# A nanobody on the loops of an isoprenyl transferase

The surface this nanobody covers on an isoprenyl transferase from Actinomycetota is mostly loops, with a little helix and strand. It offers exposed backbone, acidic side chains and small nonpolar patches. All structures and outcomes here come from computational prediction, not from measurement.

Target: MRNLVYRLYEGRLERQLDKSNIPQHIAVMLDGNRRWADKKNGSKAKAGHVAGAQKIFDFLSWCDGLQVPVVTLYLLSTENLKRRDSEELKDLLVILTGLAQEMVRRGNWKLRLVGDRRSLPPNFLEVLEQSELASRDTQGAQVNLAIGYGGRQEITDAMRSIVRDSISHGSDLEKLADSLTPELIAKHLYTSDQPDPDLIIRTSGEQRLSGFLLWQSSNSELYFEEALWPDFRRVDFLRAIRAFARRHRRFGA

Starting nanobody: EVQLVESGGGLVQAGGSLRLFCAASGFTVSTYRMAWLRQAPGKRREWVALINLNGYTNYAKSVKDRFTISRDNAKNTVSLQMNSLKPEDTAIYFCAKRGRSAREGYDSWGQGTQVTVSS

Residues are numbered sequentially along each chain, not by an antibody scheme. Each candidate makes one swap in the baseline, the best design so far.

## CDR2 and the target's loops

Q: What does N54->L, in the nanobody's CDR2, do?

A: Predicted binding is stronger, and the swap joins the baseline. Asparagine rests against target P69 and hydrogen-bonds to the backbone of G140. Leucine gives up that bond but touches P69, G140 and A141, a patch that seems to suit a nonpolar side chain. Nearby, binder N52 trades its P69 contact for a hydrogen bond to the target's Q67 backbone, and binder Y56 leaves target V68 and P69.

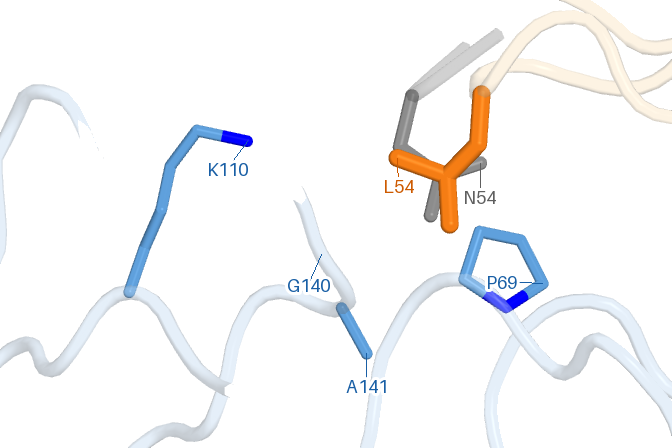
N54->L, with the old side chain in gray, the new one in orange, and target P69, K110, G140 and A141 in blue. Here and below, any dashes link polar atoms that lie close in one sampled model; some don't hold up in repeat predictions, and the text doesn't count them.

Q: How does the neighboring swap L53->T fare?

A: Predicted binding is much weaker. Leucine lies against target P69 and P195, whereas the threonine candidate cannot be placed reliably on the target. In this baseline, a shorter, more polar side chain may be a poor bridge between the prolines.

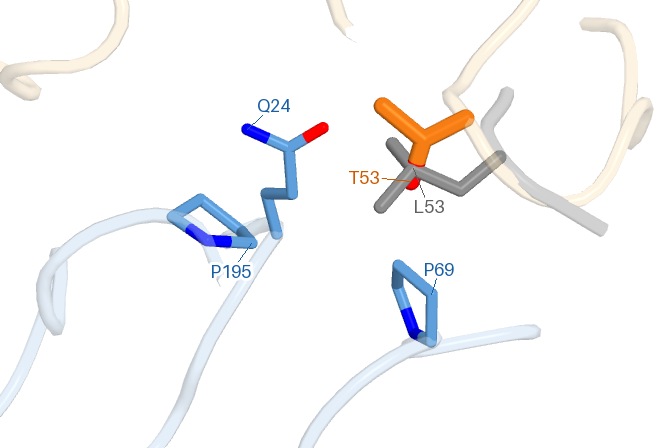
L53->T beside target Q24, P69 and P195.

## CDR1 and CDR3

Q: What follows from R33->Y in CDR1?

A: This candidate has weaker predicted binding. Arginine hydrogen-bonds to the backbone of target I22 and leans on Q24, to which its own backbone also bonds. Tyrosine touches Q24 and P69 but makes neither bond. Binder G99 gains a backbone bond to Q24, while binder R45 loses target F251. A rigid ring may fit awkwardly here.

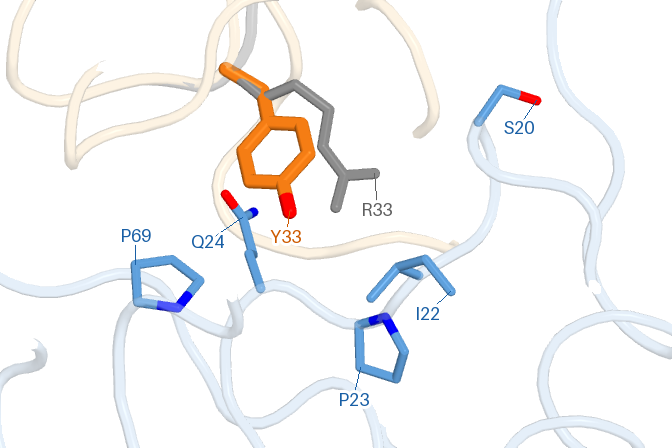
R33->Y with target I22, Q24 and P69.

Q: And A102->R, in CDR3?

A: Binding is predicted to be far weaker. Alanine nestles against target D198, F244 and H248, and its backbone hydrogen-bonds to D198. With arginine, no dependable arrangement of the complex emerges. The likely problem is room, even though an acidic partner is close by.

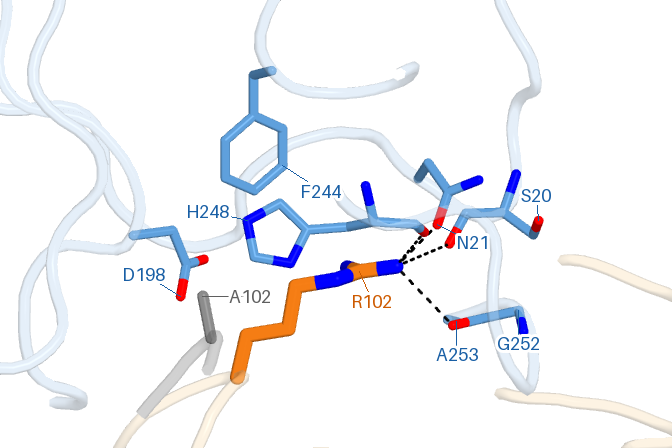
A102->R near target D198, F244 and H248.

Q: Back in CDR1, what is the effect of R33->S?

A: It weakens predicted binding. Serine hydrogen-bonds to target Q24 but lacks arginine's packing there and its bond to I22. Binder L50 also loses target S20, and binder R98 loses its salt bridge to target D198. Serine may offer too little nonpolar surface to seat this region.

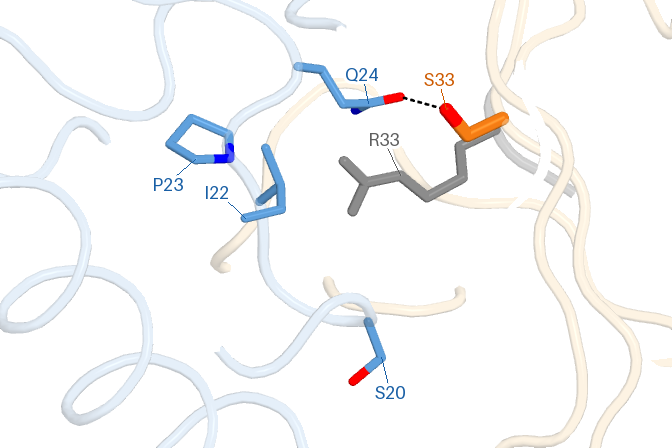
R33->S alongside target S20, I22, P23 and Q24.

## CDR2, CDR1 and the framework

Q: How does Y56->T in CDR2 compare with the baseline?

A: Its predicted binding is weaker. Tyrosine and threonine both contact target Q67, and elsewhere binder R45 loses target F251. These contacts do not clearly explain the decline.

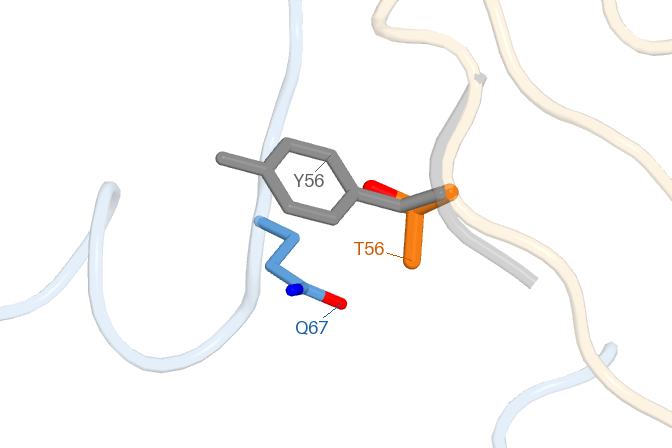
Y56->T next to target Q67.

Q: What happens with N52->Y in the same loop?

A: Predicted binding becomes much weaker. The compact asparagine hydrogen-bonds to the backbone of target Q67. With tyrosine, the nanobody's placement is uncertain, perhaps because so large a ring cannot fit that close to the target's main chain.

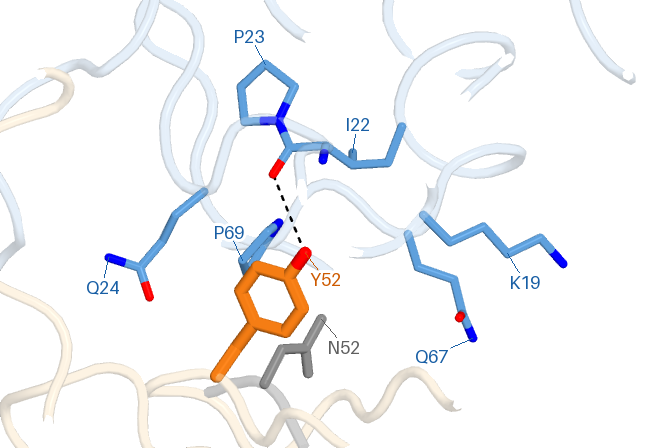
N52->Y among target K19, Q24, Q67 and P69.

Q: Where does the CDR1 swap R33->F land?

A: It gives far weaker predicted binding. Phenylalanine still touches target Q24, but the hydrogen bonds to I22 and Q24 disappear, as does binder R45's contact with target F251. Together with tyrosine, this suggests that aromatic rings suit the position poorly, though the contacts leave open why phenylalanine costs more.

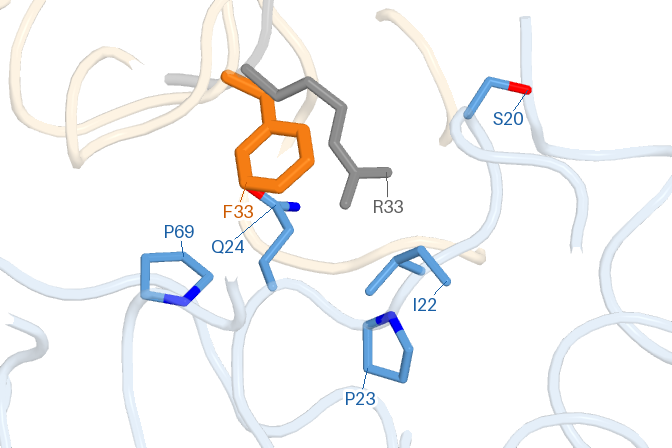
R33->F near target I22, Q24 and P69.

Q: What does the framework swap L50->S do?

A: Predicted binding weakens. Leucine rests on target S20, while serine finds no lasting partner. Binder R98 also loses both its contact with target Q24 and its salt bridge to D198, and binder R45 loses target F251. Leucine may help hold the surrounding interface in place.

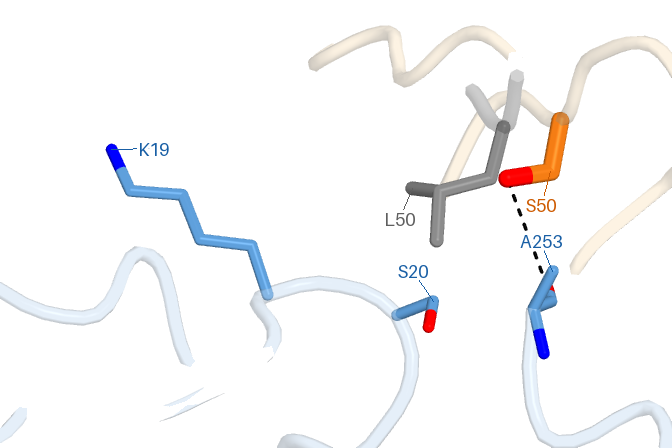
L50->S with target K19, S20 and A253.

Q: How does L53->V in CDR2 turn out?

A: Much weaker binding is predicted. Leucine spans target P69 and P195, but valine yields no trustworthy model of the complex. Since valine is also nonpolar, this baseline seems to depend on leucine's reach or shape: valine, like threonine, is shorter and branches nearer the backbone.

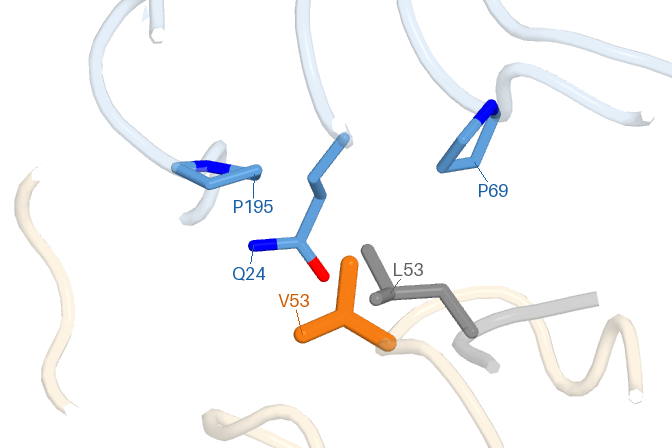
L53->V beside target Q24, P69 and P195.

## CDR3 and the framework

Q: What comes of Y106->D, toward the end of CDR3?

A: Predicted binding is far weaker. Tyrosine lies against target R250 and F251, whereas aspartate keeps no stable contact, and the nanobody shifts. Binder A35 and R98 now meet F251, and R98 bonds to the target's S20 backbone. Meanwhile, binder R45 leaves F251, and target Q24 loses R98's packing and R33's backbone bond. A small charged group probably cannot replace the ring's broad surface.

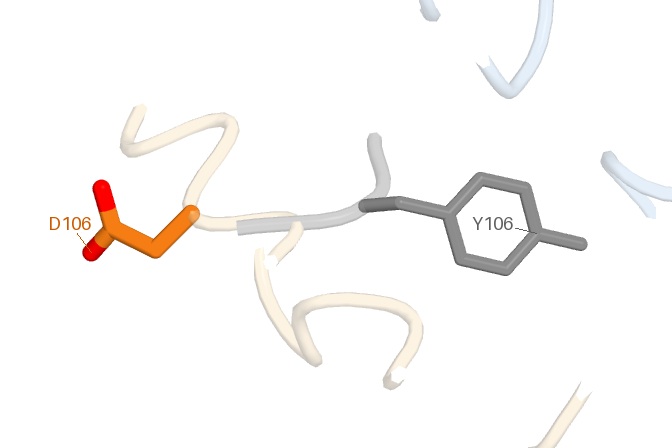
Y106->D, with the old binder laid onto the new pose and no target residue close enough to draw.

Q: What about L50->F in the framework?

A: Here predicted binding is weaker. Phenylalanine keeps leucine's contact with target S20 and adds K19, but the salt bridge from binder R98 to target D198 disappears. Serine loses that bridge too, which suggests that a medium-sized side chain supports it best.

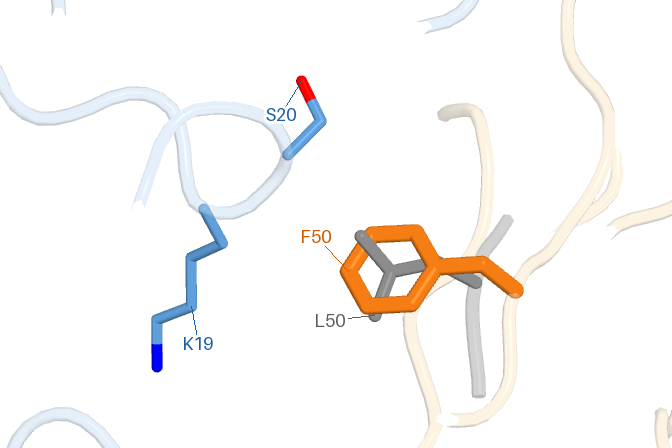
L50->F next to target K19 and S20.

## Across the CDR loops

Q: How does R33->L in CDR1 fare?

A: Predicted binding is stronger, and this candidate, which also carries L54, becomes the baseline. Leucine keeps the packing against target Q24 without arginine's hydrogen bonds, and binder R45 loses target F251. Phenylalanine shows the same pattern with the opposite outcome, so contacts alone do not explain the gain. Leucine may fit better than a ring while offering more nonpolar surface than serine.

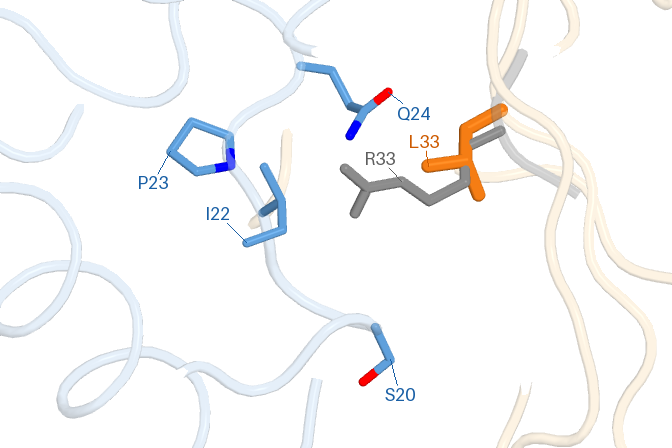
R33->L alongside target S20, I22, P23 and Q24.

Q: What does the CDR2 swap L53->T do on this baseline?

A: Predicted binding is about the same, and the baseline keeps L53. Leucine contacts target P69 and P195, while threonine only grazes P69. The same swap is very costly with binder R33, so L33 appears to make the interface less reliant on position 53. A swap's effect can depend on the sequence around it.

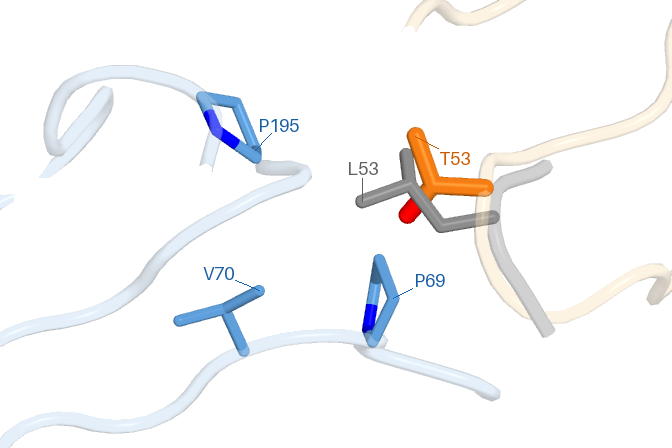
L53->T with target P69, V70 and P195.

Q: What is the result of S101->Q in CDR3?

A: The swap makes predicted binding weaker. Serine brushes target D196, D198 and N219, and glutamine brushes only D196 and N219. Binder R100, A102 and R103 gain contacts with target Q194, N219 and H248, respectively. However, R100 loses its packing against target D196 and its hydrogen bonds to the backbones of S192 and Q194, which may outweigh those gains.

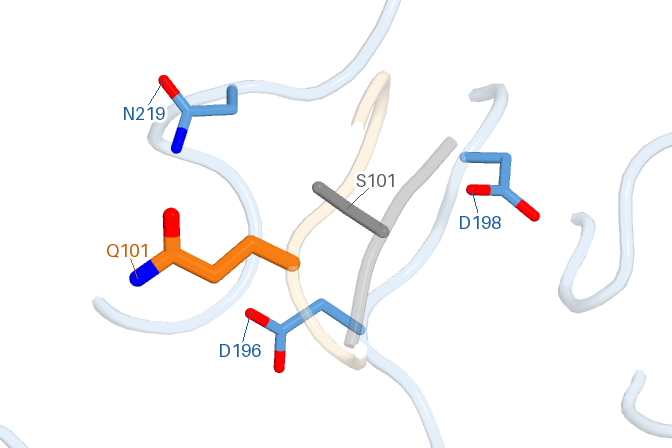
S101->Q near target D196, D198 and N219.

## The whole interface

The best design combines R33->L and N54->L. Its predicted binding is far stronger than the starting nanobody's, and its interface is modelled with confidence.

Final nanobody: EVQLVESGGGLVQAGGSLRLFCAASGFTVSTYLMAWLRQAPGKRREWVALINLLGYTNYAKSVKDRFTISRDNAKNTVSLQMNSLKPEDTAIYFCAKRGRSAREGYDSWGQGTQVTVSS

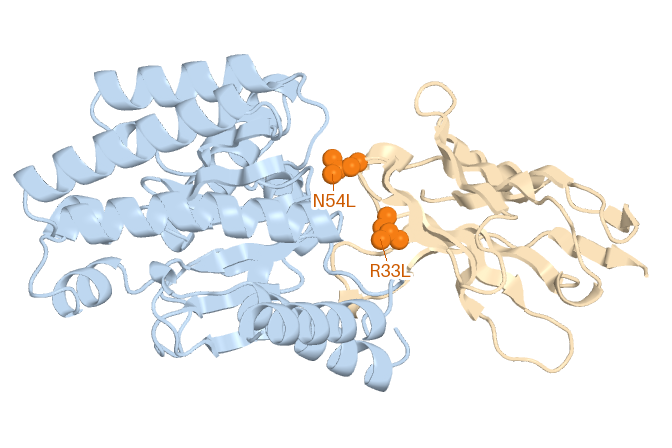
The final complex, with the target in pale blue, the binder in pale orange, and the side chains from R33->L and N54->L as orange spheres.

The predictions favor leucine at binder position 33 against target Q24, at 54 against P69, G140 and A141, and at 50 against S20. Leucine also suits position 53, between target P69 and P195, although threonine does about as well once L33 is present. Around target Q67, they favor a compact hydrogen-bonding asparagine at binder position 52 and tyrosine over threonine at 56.

In CDR3, the favored design pairs binder R98 and R100 with the target's acidic D198 and D196, though neither arginine is varied. Small residues are preferred at binder positions 101 and 102. Tyrosine is preferred to aspartate at 106, even though it makes no steady contact in the final complex.

The predictions argue against aromatic rings at binder positions 33, 50 and 52, serine at 33 or 50, short branched residues at 53 alongside R33, and long side chains at 101 or 102.